The target is a BolA family transcriptional regulator from Pseudomonadota.

Target sequence: MLEKIKTILTENFNPTHLEVEDDSYRHRNHAGAKEHGGGHYNVIVVSHKFEGLNSLKRHRLVNAALKGDFESNAIHALAIKAHTPDEWSQHNKPLEG

Starting nanobody, numbered sequentially along the chain: EVQLVESGGGLVQTGDSLRLSCAASGSISFIFMMAWFRQAPGKQRELVARVFSDGDTKYADFAKVRFTISRDTAKQTVYLQMSSLRPEDTAVYYCAVLDVDGMYWGQGTQVTVSS

All structures and binding effects described here are computed rather than measured, and may be mistaken.

## Step 1: Three loops at once

Phe30Asp + Ser53Asp + Asp101Tyr greatly reduces predicted binding relative to the starting nanobody, which remains the reference. In that design, Phe30 of CDR1 rests against target Leu53 and Lys57, Ser53 of CDR2 has no lasting contact, and Asp101 of CDR3 forms a salt bridge with target Arg60. The variant cannot be placed reliably. It gives up both a nonpolar contact and a charge pair, and either could matter.

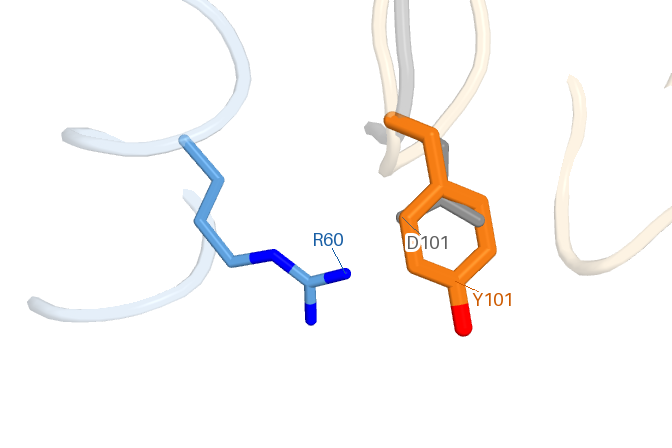
Asp101Tyr overlaid on the reference pose near target Arg60, with the old side chain gray, the new one orange and target residues blue. In every panel, a dashed line is a polar contact in that particular model; the text follows the consensus of the predictions, so the two can differ.

## Step 2: Position 52 in CDR2

With Phe52Trp, predicted binding is improved. Phenylalanine lies against target Asn12 and Lys49. Tryptophan keeps these contacts, reaches Asn14 and adds a hydrogen bond to the backbone of Asn12. Its larger ring carries an NH donor that phenylalanine lacks, which probably suits this polar stretch. The variant becomes the reference.

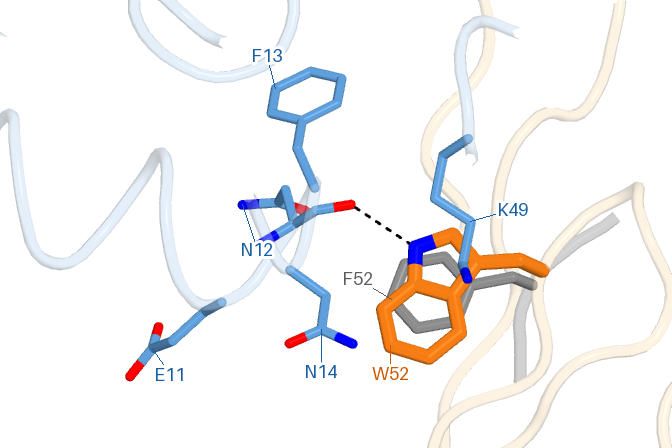
Phe52Trp with target Glu11, Asn12, Phe13, Asn14 and Lys49.

## Step 3: Positions 50, 56 and 98

Arg50Ser + Asp56Met + Leu98Ile sharply reduces predicted binding and is set aside. In the reference, CDR2 offers a hydrogen bond from Arg50 to the backbone of target Glu11 and a salt bridge from Asp56 to target Lys49. Leu98 of CDR3 sits against target Asn12, Phe13, Ala64 and Ala65. No dependable arrangement emerges for the variant, and the three effects cannot be separated here.

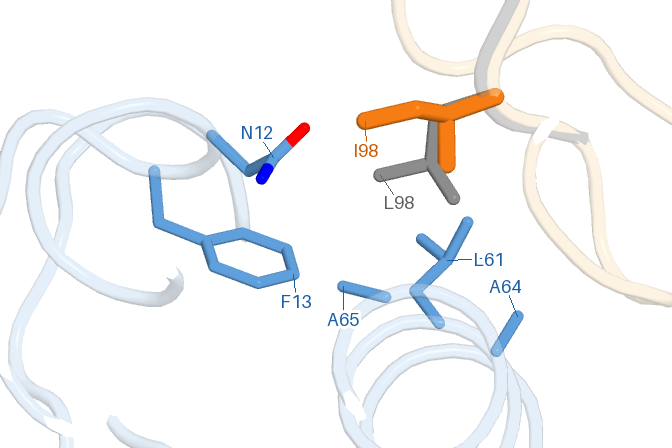
Leu98Ile overlaid on the reference pose near target Asn12, Phe13, Leu61, Ala64 and Ala65.

## Step 4: Positions 30, 32 and 99

Predicted binding is reduced by Phe30Leu + Phe32Tyr + Asp99Glu, so the reference stands. Leu30 only grazes target Leu53 and Lys57, where the ring sat firmly. Phe32 of CDR1 nestles among target Phe13, Lys49, Leu53 and Leu61; tyrosine gains a hydrogen bond to the Asn12 backbone but loses Leu53. Either acid at 99 merely brushes target Leu61 and Ala64. Poorer coverage of Leu53 is a plausible cause.

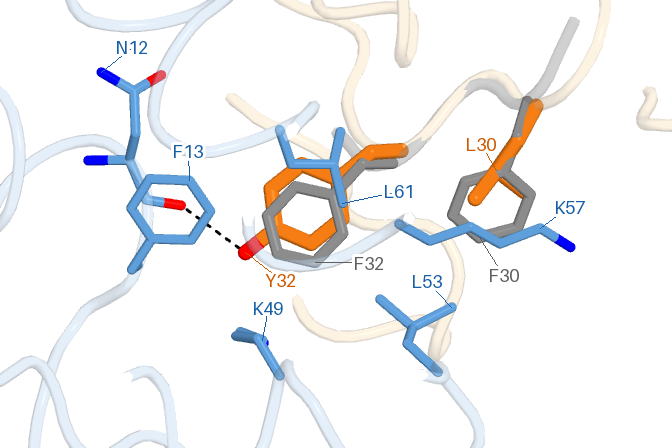
Phe32Tyr and Phe30Leu with target Asn12, Phe13, Lys49, Leu53, Lys57 and Leu61.

## Step 5: Positions 54, 58 and 100

Asp54Phe + Lys58Val + Val100Thr brings a large reduction in predicted binding and is dropped. In the reference, Asp54 pairs with target Lys49, Lys58 lightly touches Asn14, and Val100 leans on Lys57, Arg60 and Leu61 of a target helix. The variant's position is uncertain. Removing a salt bridge and putting a hydroxyl beside Leu61 could both contribute.

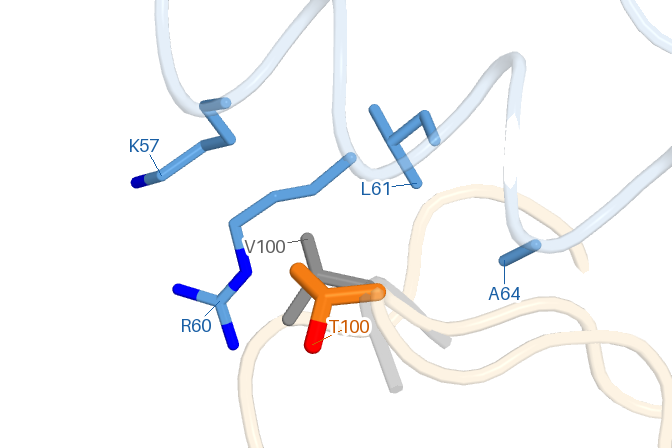
Val100Thr overlaid on the reference pose near target Lys57, Arg60, Leu61 and Ala64.

## Step 6: Tyrosine at 32

When Phe32Tyr is made alone, predicted binding is greatly reduced, and the reference is kept. No reliable pose remains. The added hydroxyl may be hard to accommodate among target Phe13, Leu53 and Leu61. The contacts do not explain why the loss is milder when the same mutation has company in step 4.

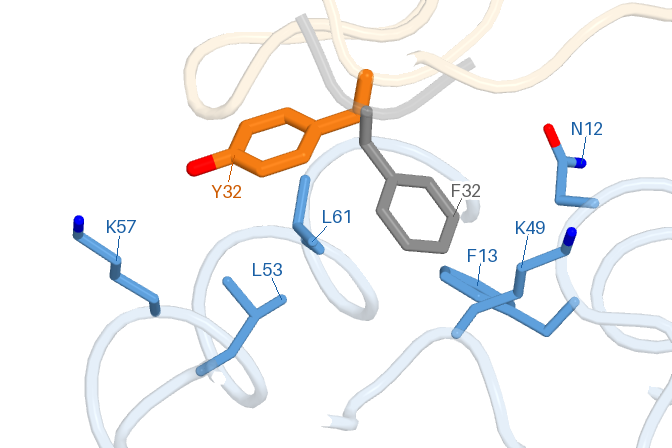
Phe32Tyr with target Asn12, Phe13, Lys49, Leu53, Lys57 and Leu61.

## Step 7: Arginine at 32

Phe32Arg strongly reduces predicted binding, leaving the reference as it is. The modelled complex is too uncertain to supply new contacts. Arginine would bring a positive charge into a largely nonpolar site beside target Lys49, itself positive, which is probably a poor exchange for the ring.

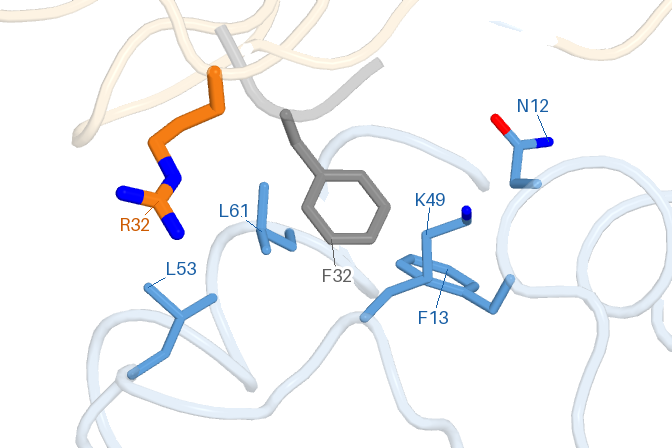
Phe32Arg with target Asn12, Phe13, Lys49, Leu53 and Leu61.

## Step 8: Glutamine at 32

For Phe32Gln, predicted binding is greatly reduced, again without a trustworthy pose, and Phe32 stays. Glutamine is neutral, so charge alone cannot account for the results here. All three replacements introduce a polar group, suggesting that the patch around target Phe13, Leu53 and Leu61 prefers a wholly nonpolar partner.

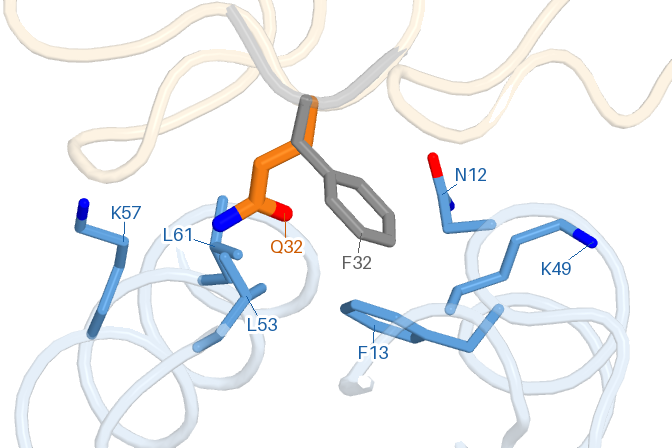
Phe32Gln overlaid on the reference pose near target Asn12, Phe13, Lys49, Leu53, Lys57 and Leu61.

## Step 9: Position 103 in CDR3

Met103Tyr improves predicted binding and is carried into the new reference. Methionine skims target Asn12 and Ala64; tyrosine is similarly peripheral but extends to Ala65. Nearby, the nanobody's Arg50 gains a hydrogen bond to Asn12. The benefit may be partly indirect, with the stiffer ring helping to organize the surroundings of that asparagine.

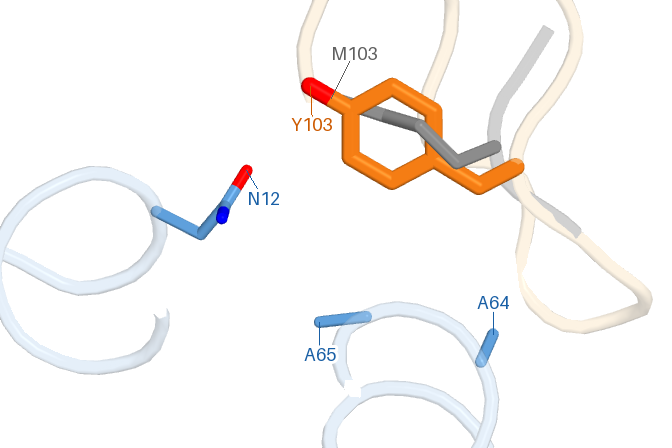
Met103Tyr with target Asn12, Ala64 and Ala65.

## Step 10: Positions 28, 33 and 50

Predicted binding is improved by Ile28Leu + Met33Arg + Arg50Asn, and all three mutations enter the reference. Position 28 has no stable target contact before or after. In CDR1, Met33 only brushes target Asn12, whereas Arg33 lies along it and hydrogen-bonds to both it and the Glu11 backbone. Asn50 keeps the bond that Arg50 made to that backbone, but gives up a salt bridge to Glu11 and a bond to Asn12.

Elsewhere in the nanobody, framework Phe37 now meets Glu11, Lys58 bonds to Asn14 and Tyr103 bonds to Asn12, while Trp52 loses packing against Asn12 and Val100 against Lys57. The polar network appears to reorganize favorably, though no mutation can take sole credit.

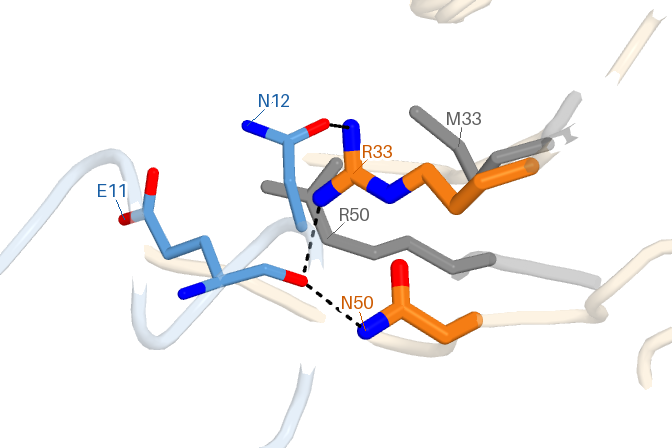
Arg50Asn and Met33Arg with target Glu11 and Asn12.

## Step 11: Serine at 98

Leu98Ser leaves predicted binding greatly reduced and is not kept. Leucine spans target Asn12, Phe13, Leu61, Ala64 and Ala65, linking two helical segments. Serine retains only a faint touch on Asn12. Other contacts shuffle, and the nanobody's Arg33 loses its bond to the Glu11 backbone. A small polar side chain probably leaves this mostly hydrophobic site unfilled.

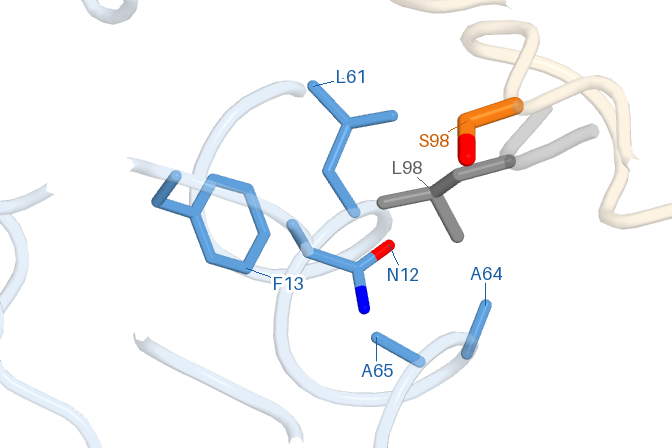
Leu98Ser with target Asn12, Phe13, Leu61, Ala64 and Ala65.

## Step 12: Tyrosine at 30

With Phe30Tyr, predicted binding is essentially unchanged, and the reference keeps phenylalanine. Both rings rest on target Leu53 and Lys57. Unlike position 32, this site tolerates a hydroxyl, perhaps because the group can face solvent.

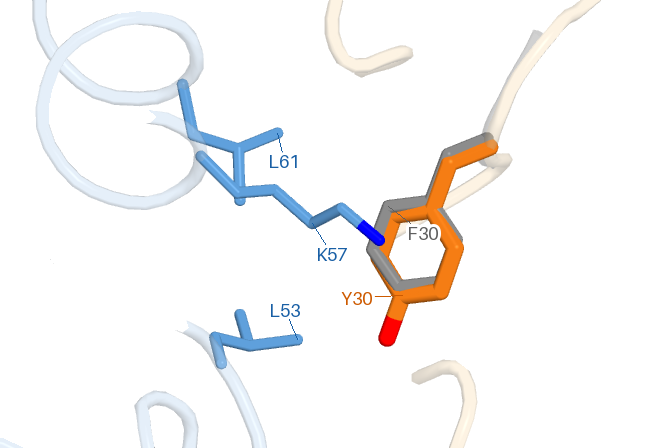
Phe30Tyr with target Leu53, Lys57 and Leu61.

## Step 13: Proline at 33

A large reduction in predicted binding follows Arg33Pro, so arginine stays. The variant has no well-defined placement on the target. Proline cannot donate the hydrogen bonds that arginine makes to target Asn12 and the Glu11 backbone, and its ring may also distort the nanobody's main chain next to Phe32.

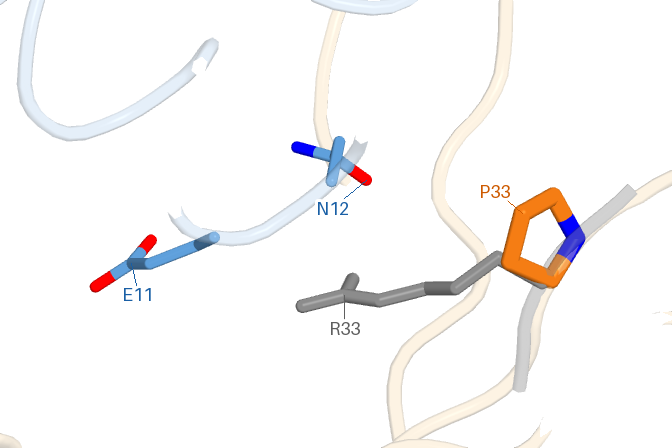
Arg33Pro overlaid on the reference pose near target Glu11 and Asn12.

## Step 14: Position 102 in CDR3

Gly102Trp reduces predicted binding and is discarded. Tryptophan, like glycine, makes only glancing contact with target Ala64, and the nanobody's Trp52 regains packing against Asn12. These contacts do not explain the loss. Possibly the loop depends on glycine's backbone freedom.

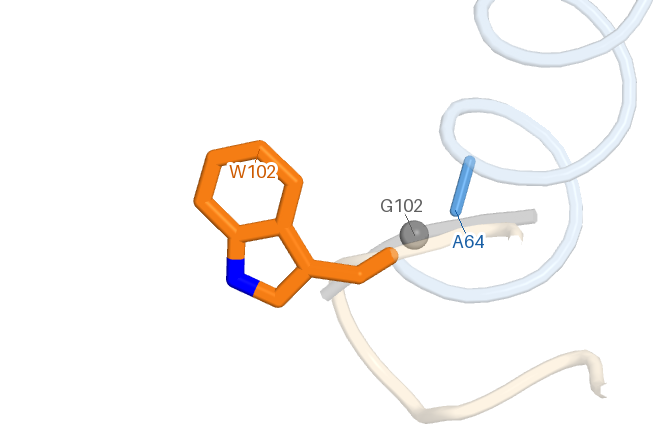
Gly102Trp with target Ala64.

## Step 15: Positions 32, 56 and 98

Under Phe32Tyr + Asp56Arg + Leu98Phe, predicted binding is greatly reduced, and the reference holds. No credible pose is obtained. The tyrosine is already unfavorable alone in step 6, arginine replaces the salt bridge to target Lys49 with a like charge, and phenylalanine may crowd the space by target Ala64 and Ala65. Their shares are unknown.

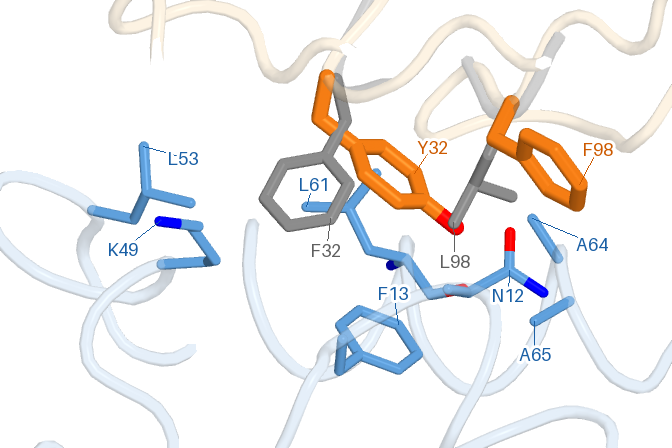
Phe32Tyr and Leu98Phe overlaid on the reference pose near target Asn12, Phe13, Lys49, Leu53, Leu61, Ala64 and Ala65.

## Step 16: Leucine at 100

Val100Leu leaves predicted binding about the same, so valine is retained. Leucine keeps the contacts with target Arg60 and Leu61 and reaches Lys57. Meanwhile the nanobody's Phe30 releases Lys57, and Trp52 gains packing against Asn12 as Tyr103 loses it. Contact seems to be redistributed with no net gain.

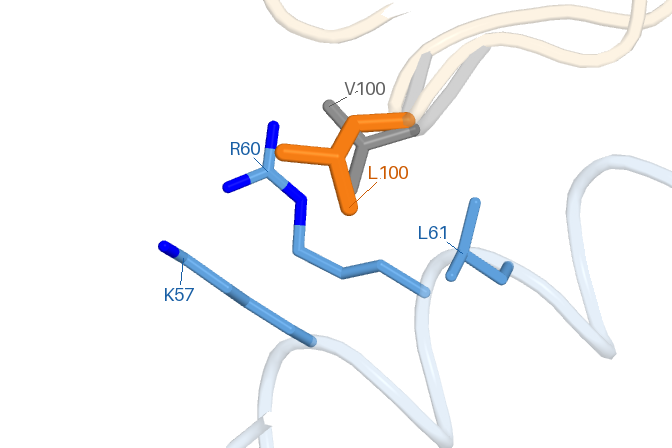
Val100Leu with target Lys57, Arg60 and Leu61.

## Step 17: Tyrosine at 33

Predicted binding is sharply reduced by Arg33Tyr, which is not adopted. Tyrosine still lies against target Asn12, but the hydrogen bonds to Asn12 and the Glu11 backbone disappear, as does the bond from the nanobody's Tyr103 to Asn12. Extra packing by Trp52 and Val100 does not compensate. Together with proline, this suggests that arginine's hydrogen bonding matters more than its bulk.

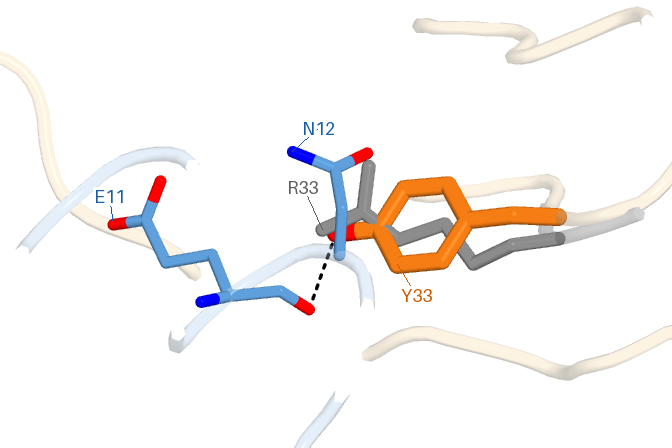
Arg33Tyr with target Glu11 and Asn12.

## Step 18: Isoleucine at 98

Leu98Ile on its own greatly reduces predicted binding, and the reference stands. Isoleucine keeps target Ala64 and Ala65 but loses Asn12, Phe13 and Leu61. The nanobody shifts: Phe30 and Phe32 leave target Leu53, and Arg33 pairs with target Asp69. Since the two side chains are isomers, shape is the likely cause, with branching near the backbone limiting reach. This mutation could also account for much of the loss in step 3.

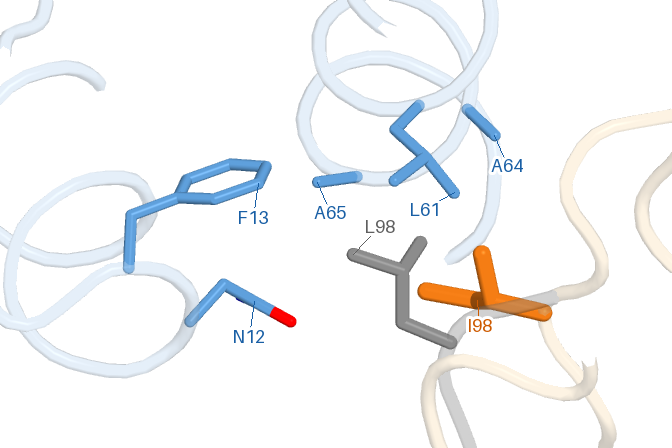
Leu98Ile with target Asn12, Phe13, Leu61, Ala64 and Ala65.

## What the target asks of a binder

The best design is the reference from step 10, carrying Ile28Leu + Met33Arg + Arg50Asn + Phe52Trp + Met103Tyr. Its predicted binding is greatly improved over the start, and its interface is modelled with confidence.

Final sequence: EVQLVESGGGLVQTGDSLRLSCAASGSLSFIFRMAWFRQAPGKQRELVANVWSDGDTKYADFAKVRFTISRDTAKQTVYLQMSSLRPEDTAVYYCAVLDVDGYYWGQGTQVTVSS

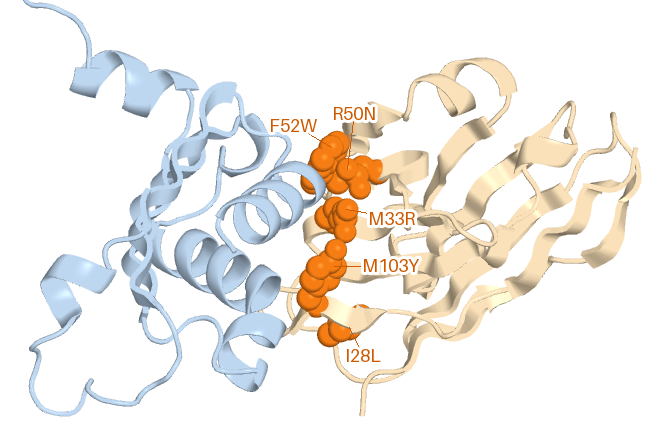
The final complex, with the target pale blue, the nanobody pale orange and the side chains that differ from the start as orange spheres.

The predictions favor a closely fitted nonpolar center, with nanobody Phe32 and Leu98 covering target Phe13 and Leu61 and their neighbors. Its margins are more forgiving, accepting phenylalanine or tyrosine at 30 and valine or leucine at 100.

Along target Glu11, Asn12 and Asn14, they favor hydrogen-bonding side chains: Arg33, Trp52 and Tyr103, supported by Asn50 and Lys58. Nanobody Asp54 and Asp56 pair with target Lys49, and Asp101 with Arg60. These acids seem worth keeping, although each is changed only alongside other mutations.

The predictions argue against polar groups at 32, a small or beta-branched residue at 98, giving up arginine's hydrogen bonds at 33, and tryptophan in place of Gly102.